# Side-chain replacements in a minibinder against HypA

The starting design was an 84-residue minibinder built from strands and a helix, and the modelling could not settle on where it sat against its target, the hydrogenase maturation factor HypA from Actinomycetes. All structures and effects on binding described here were computed, and none has been checked by experiment.

Target sequence: MAITQSVVDAVCEHAAGRTVYRVVLEVGALCAVVPDAMDFCFELATEGTVAQGALLDIHTVAARARCRCCDSEFEVAGFILLCPCGSADVEITAGRELRIRSMEVSEQCAPPADAKAMDPR

Starting binder sequence: SLHLLMRIVIKKDFSFEMFLIAEGEYLAIVRIGKSIITGKIKENKIHVVLDNVPKSLEKKVRKFVRFLKSQHGGPNPEVTFEVN

Predicted structure:
Amino acid sequence: MAITQSVVDAVCEHAAGRTVYRVVLEVGALCAVVPDAMDFCFELATEGTVAQGALLDIHTVAARARCRCCDSEFEVAGFILLCPCGSADVEITAGRELRIRSMEVSEQCAPPADAKAMDPR
Amino acid sequence: SLHLLMRIVIKKDFSFEMFLIAEGEYLAIVRIGKSIITGKIKENKIHVVLDNVPKSLEKKVRKFVRFLKSQHGGPNPEVTFEVN
Repeated sequence: MAITQSVVDAVCEHAAGRTVYRVVLEVGALCAVVPDAMDFCFELATEGTVAQGALLDIHTVAARARCRCCDSEFEVAGFILLCPCGSADVEITAGRELRIRSMEVSEQCAPPADAKAMDPR
Repeated sequence: SLHLLMRIVIKKDFSFEMFLIAEGEYLAIVRIGKSIITGKIKENKIHVVLDNVPKSLEKKVRKFVRFLKSQHGGPNPEVTFEVN
């Protein structure tokens, strides 16, 4: 599983120049995300941005599927996509999310960037 | 064989990858421009290779080592460096 730069870009875009204190990220249980690696990458990627030092809260979304055989919905246990009825013909309905749920930002835009060029916050 | 666990492209010429080599053995790679910072975790050892890494990246190297220690899971791992 790969996480794209788009998450950090989206955070900065939504911040619109305001300082970011906290980002709540929803991650589906079926995503191959190592939480500590996500925290580390977020820290590296936000250095020098309005989101530098922001707290990253990762909320896992349970995996859910619907059986095409019996049409029931069920929570996926582990990584085995099998309906309790015994069918493997299922559609994943939740658990692949990777999105920003919320952000805590300042009321005002960050001060003008007159600090060192490589650290514009 | 290497199993990709996670890849993040932070921006052009700035990426992070993490691989599972074998049970309990991991490889992490940070690429920043021409610089490559590689970390391997095995047993109670962490080996870091710094390829073309200027002093300006020292803070990021320290953060990378801290990350590797958090992934090790054991007490106070032995950390070694190879600088190229």

Each round made one or two replacements in the parent, meaning the best design up to that point, and compared the variant with it. Replacements always refer to the binder, and target residues are marked as belonging to HypA.

## 1. K63N and S70Y

Together, K63N and S70Y were predicted to impair binding. On the binder's helix, they removed a positive charge and exchanged a small hydroxyl side chain for an aromatic one. Neither parent nor variant had a reliable placement on HypA, so contacts could not explain the decline. The starting design stayed the parent.

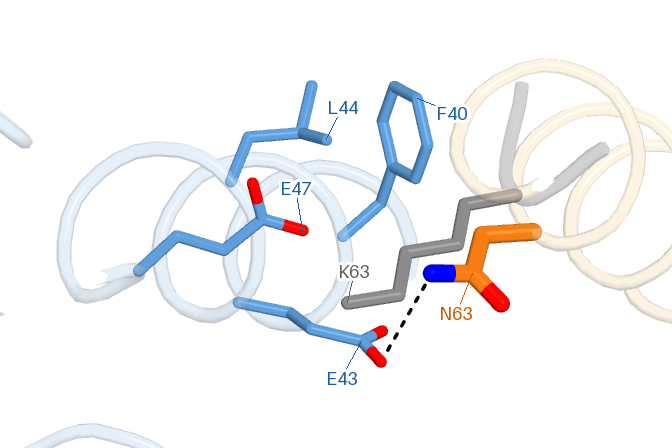
K63N with HypA F40, E43, L44 and E47, showing the old side chain in gray, the new one in orange and target residues in blue. These views use one predicted model apiece and draw its polar contacts as dashes; the description keeps to bonds found in a majority of the models.

## 2. I10E and F67I

Predicted binding was weaker with I10E and F67I. One put a charge in place of a hydrophobic residue on the first strand, and the other removed a ring from the helix. With the complex still unresolved, the loss could not be traced to either, and both were dropped.

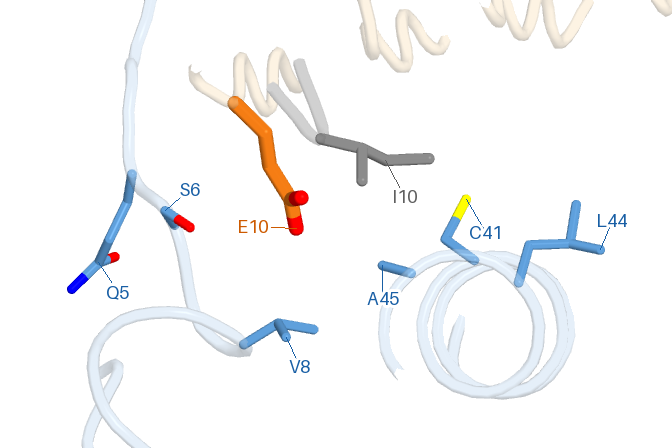
I10E shown with HypA residues including Q5, C41, L44 and A45.

## 3. R66Q

R66Q was predicted to be tolerated, leaving binding about the same. The helix lost a positive charge but remained polar there. Since neither design docked convincingly, this said little about the arginine's value in a formed interface. The parent kept R66.

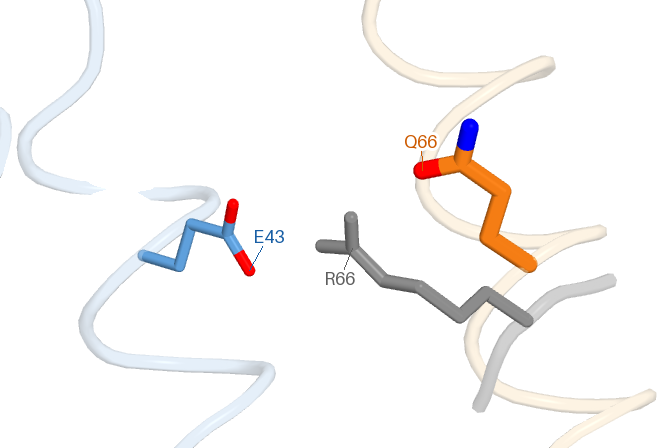
R66Q shown with HypA E43.

## 4. M6L

M6L was predicted to be damaging. Leucine kept this first-strand position hydrophobic, though it is shorter and more branched than methionine. Shape may have mattered, but there was no dependable binding geometry to support that reading. M6 stayed.

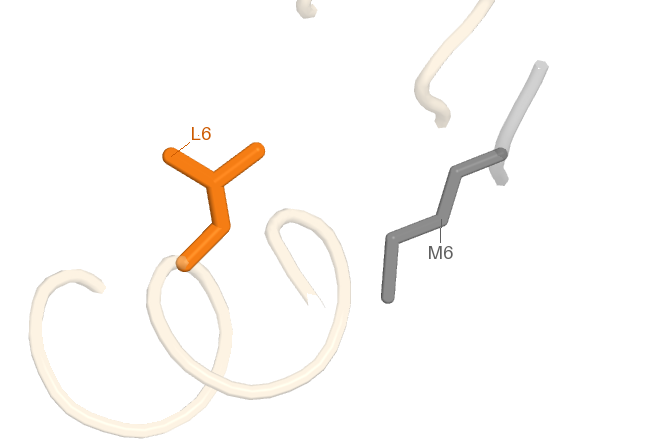
M6L with the old binder laid onto the new pose and no target residue near enough to draw.

## 5. K12G

K12G left predicted binding essentially unchanged. Glycine removed a charged side chain from a binder loop and would allow the backbone more freedom. The binder's position remained uncertain, and the replacement was not carried forward.

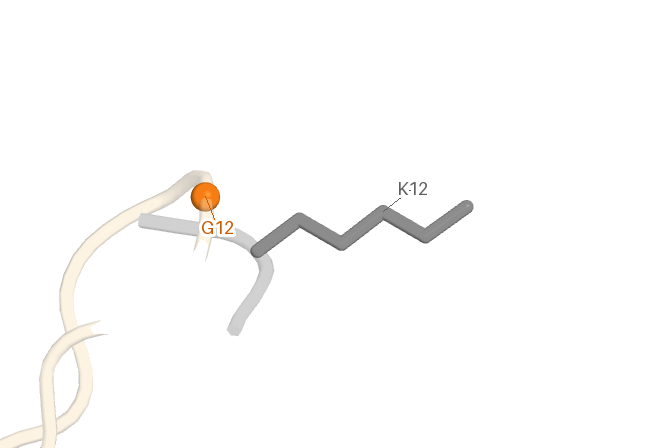
K12G, with no target residue close enough to be shown.

## 6. V30L and S70K

V30L with S70K was predicted to improve binding greatly, and the binder now took up a well-defined position. L30, on its third strand, rested against HypA F40 and L44, while K70, on its helix, formed a salt bridge with HypA D36.

This HypA helix presents hydrophobic side chains beside acidic ones. Leucine's extra reach plausibly suited the former and lysine's charge the latter, although their contributions were not separated. The variant became the parent, carrying both replacements forward.

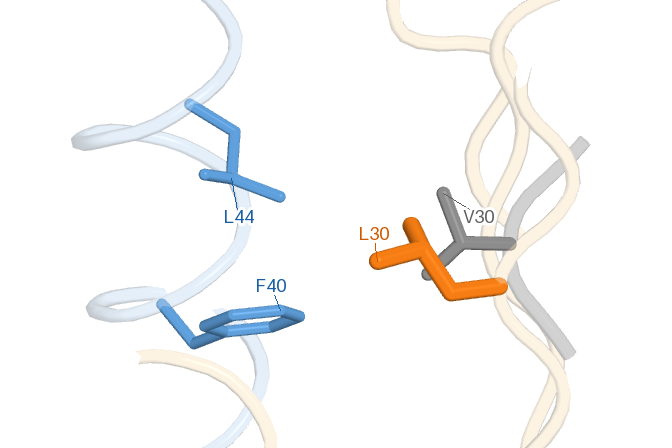
V30L shown with HypA F40 and L44.

## 7. F16W

Predicted binding was far weaker with F16W. In the parent, F16 on the second strand nestled against HypA A37, F40 and C41, but the variant lost its defined placement. Tryptophan is also aromatic, so the likely problem was that its larger ring system did not fit the space. F16 was retained.

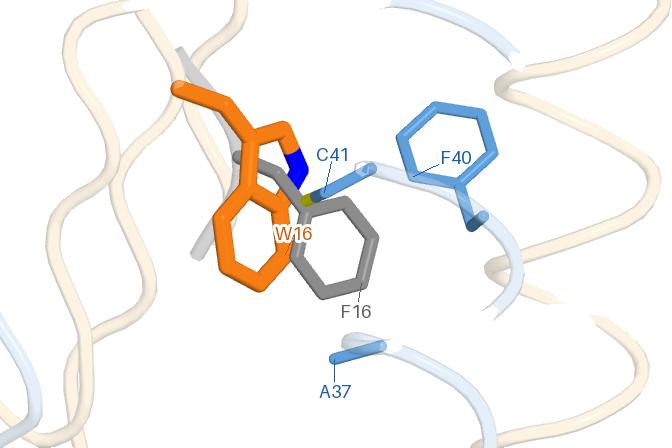
F16W shown with HypA A37, F40 and C41.

## 8. K63H and K70Y

The combination of K63H and K70Y was predicted to be severely damaging. Binder K63 had lain along HypA F40 and E43, forming salt bridges with HypA E43 and E47, while binder K70 had paired with HypA D36. The variant could no longer be placed reliably.

Histidine is mostly uncharged at neutral pH, as is tyrosine, so losing the charge match to the acidic residues was a reasonable explanation. The cost could not be divided between them, and neither was kept.

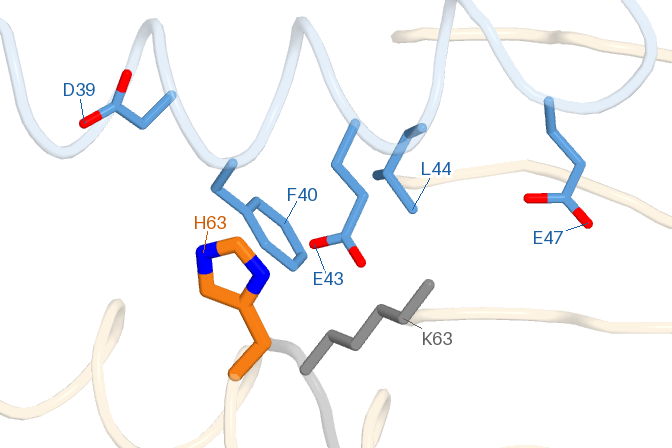
K63H shown with HypA D39, F40, E43, L44 and E47.

## 9. K63Y

K63Y alone was predicted to impair binding sharply. Even with binder K70 intact, the docking became uncertain. A ring might seem a good neighbour for HypA F40, but it cannot replace the salt bridges to HypA E43 and E47. Lysine probably suited this boundary because it offers both a hydrocarbon stem and a charged tip. The parent was unchanged.

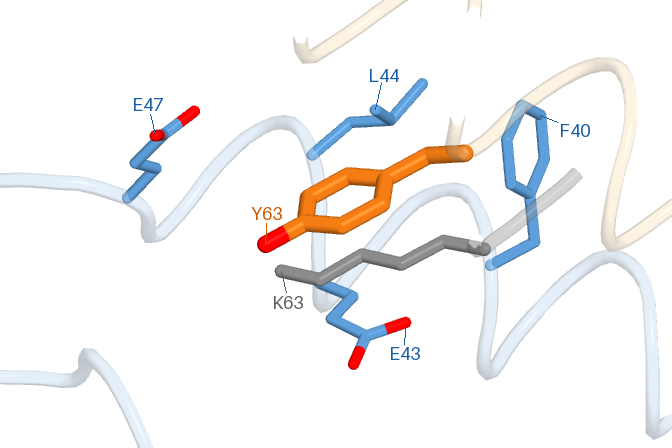
K63Y shown with HypA F40, E43, L44 and E47.

## 10. I8K and F64A

With I8K and F64A, predicted binding was much weaker. Binder I8 had contacted HypA I3 and C41, and binder F64 had leaned on HypA F40. The variant had no trustworthy binding geometry. Lysine may have been poorly accommodated, or removing the phenyl ring may have left a cavity, and the pair could not distinguish these possibilities. Both were discarded.

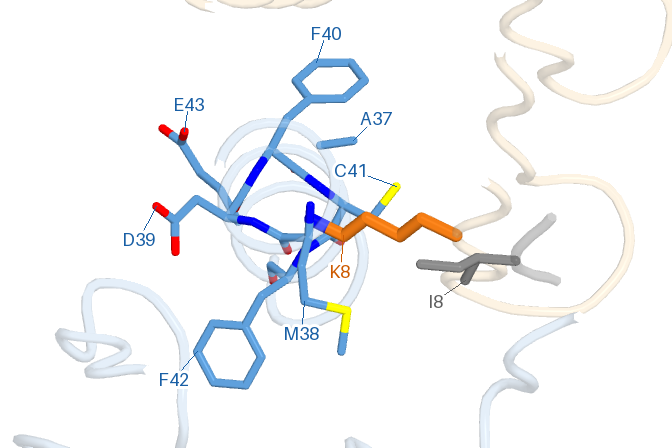
I8K, with the variant laid onto the earlier design's pose, alongside HypA A37 through E43.

## 11. L5F

L5F was predicted to impair binding. Binder L5 had only grazed HypA A32 and V34, and phenylalanine made no persistent target contact. Elsewhere, binder Q71 gained a hydrogen bond to HypA D36, but binder I8 lost its packing against HypA I3, as did binder M18 against HypA V34. The larger residue may have shifted the fit of the strands, so that a peripheral change cost contacts further in. L5 stayed.

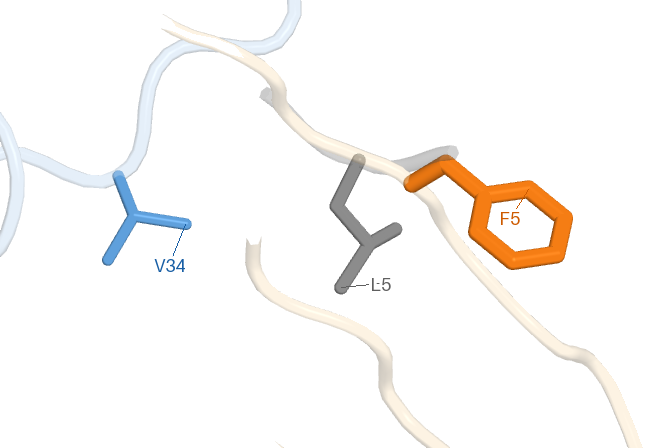
L5F shown with HypA V34.

## 12. L5K and K11T

L5K together with K11T was predicted to be damaging. K5 brushed HypA A32 and V34 much as leucine had, while T11 gave up the loop's light contact with HypA Q5. Binder Q71 again gained a hydrogen bond to HypA D36, but binder I10 came away from HypA L44. That lost packing may have contributed, though neither replacement could be singled out. The parent was retained.

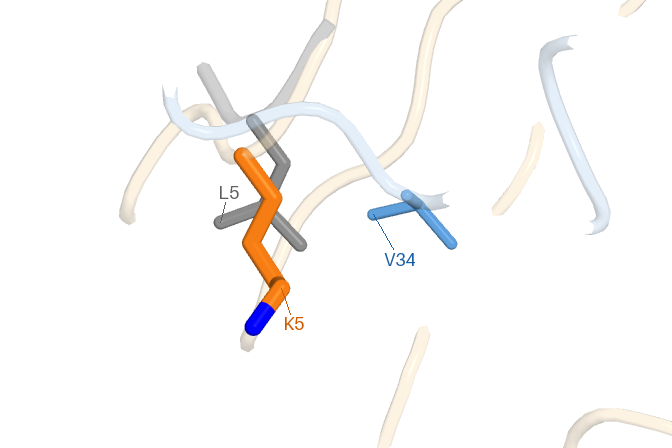
L5K shown with HypA V34.

## 13. R7K

R7K was predicted to be tolerated, with no clear gain or loss. Like arginine, lysine at this first-strand position lay against HypA A2 and made a backbone-to-backbone hydrogen bond with HypA I3. That bond uses no side-chain atoms, and another long, positive residue apparently preserved the geometry. The parent kept R7.

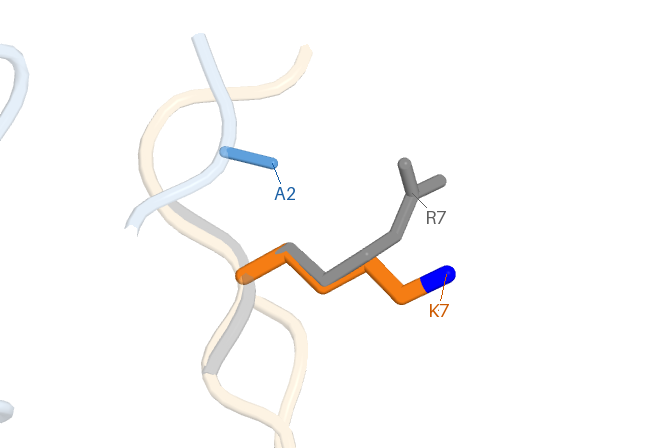
R7K shown with HypA A2.

## 14. R7W and I10E

Predicted binding became far weaker with R7W and I10E. Binder R7 had engaged HypA A2 and I3, and binder I10 had covered HypA C41, L44 and A45. The variant had no settled position. A carboxylate on that nonpolar patch would probably be costly, but the bulky tryptophan could also have disturbed the backbone pairing. Neither was adopted.

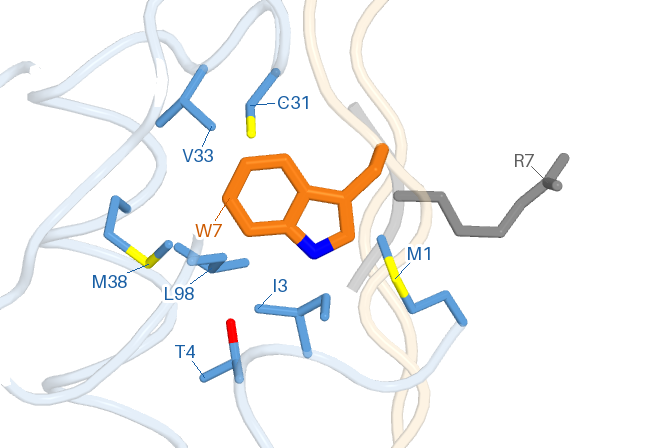
R7W shown with HypA residues including M1, I3, T4, V33 and M38.

## 15. R7I and I10V

R7I and I10V were jointly predicted to impair binding. I7 only skimmed HypA A2 and I3, and the backbone hydrogen bond was gone. V10 still met HypA A45 and now touched HypA Q5, but no longer packed against HypA C41 or L44.

Valine is just one carbon smaller than isoleucine, yet that may have left it too short to span the patch. Because both positions lost interactions, either could account for the result. The parent stayed as it was.

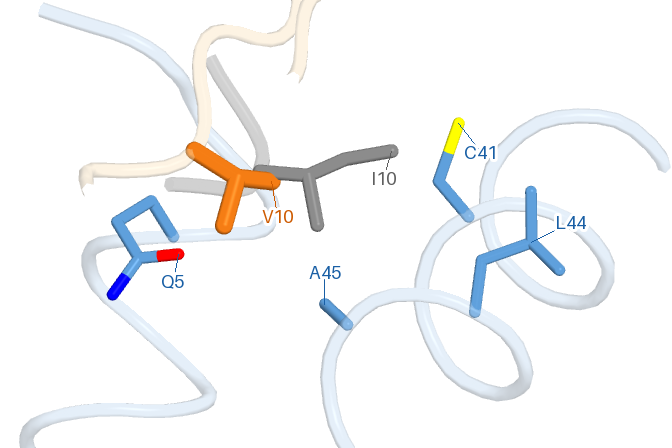
I10V shown with HypA Q5, C41, L44 and A45.

## 16. I8E

I8E was predicted to be advantageous. Glutamate kept the isoleucine's contacts with HypA I3 and C41 and added one with HypA A2. It also formed hydrogen bonds to the backbone of HypA I3 and T4 and to the side chain of that threonine. Meanwhile, binder K70 switched its salt bridge from HypA D36 to D39.

Placing a charge at a hydrophobic contact often carries a penalty for shedding water. Here the target's N-terminal segment offered polar partners that probably repaid it, while glutamate's methylene groups preserved the packing. This variant became the parent.

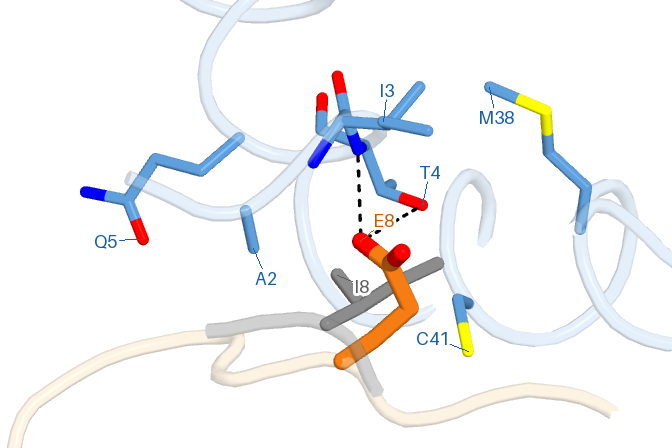
I8E shown with HypA residues including A2, I3, T4 and C41.

## 17. K59D and Q71Y

Predicted binding was stronger with K59D and Q71Y. On the binder's helix, Q71 had made only glancing contact with HypA V34 and D36, whereas Y71 settled against both. K59 had had no lasting target contact, and D59 sat near the like charge of HypA E47, normally an unfavorable arrangement. Binder K60 also gained contact with HypA L44, and binder K70 regained its salt bridge to HypA D36.

The broad tyrosine ring and the added lysine contacts may have outweighed any repulsion, but neither replacement was tested alone. Both were carried forward.

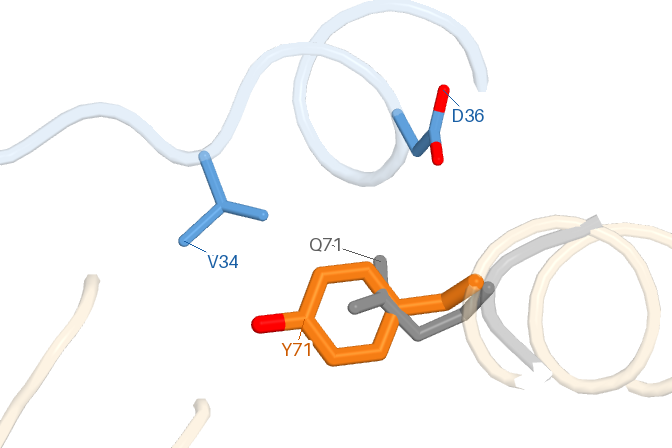
Q71Y shown with HypA V34 and D36.

## The resulting design

The best design overall came from round 17 and carried I8E, V30L, K59D, S70K and Q71Y. Its predicted binding was far stronger than that of the start, and its interface was modelled with confidence.

Final binder sequence: SLHLLMREVIKKDFSFEMFLIAEGEYLAILRIGKSIITGKIKENKIHVVLDNVPKSLEDKVRKFVRFLKKYHGGPNPEVTFEVN

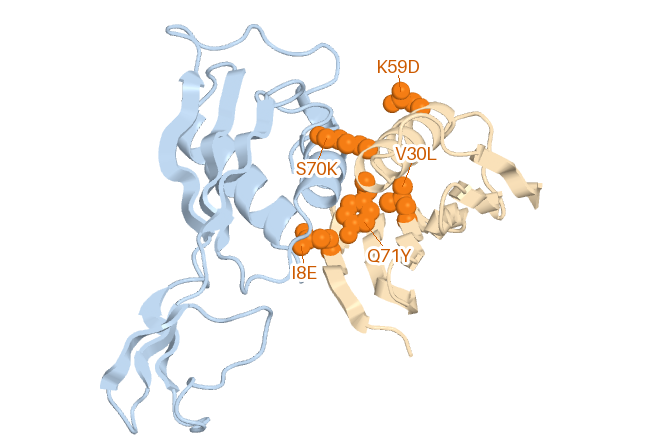
The whole final complex, with HypA in pale blue, the binder in pale orange and side chains that differ from the start as orange spheres.

## What HypA wants from a binder

The predictions favored closely fitted hydrophobic side chains over HypA A37, F40, C41, L44 and A45. Binder I10, F16, L30, F64 and F67 supplied that cover, and binder M6, M18 and Y71 extended it toward HypA V34.

Along the acidic border, the models favored long, positive side chains. Binder K60 paired with HypA E47, K63 with HypA E43 and E47, R66 with HypA E43, and K70 with HypA D36 and D39. The clearest single-position evidence among these was for K63.

At the target's N-terminus, they favored hydrogen bonding, with binder E8 engaging HypA I3 and T4 and the backbone of binder V9 pairing with HypA M1. Either arginine or lysine served at binder position 7.

The predictions argued against larger rings at binder position 16, phenylalanine at 5 and loss of the charge at 63. On the less certain evidence of paired replacements, they also disfavored shortening or charging I10, lysine at 8, tryptophan or isoleucine at 7, alanine at 64 and tyrosine at 70.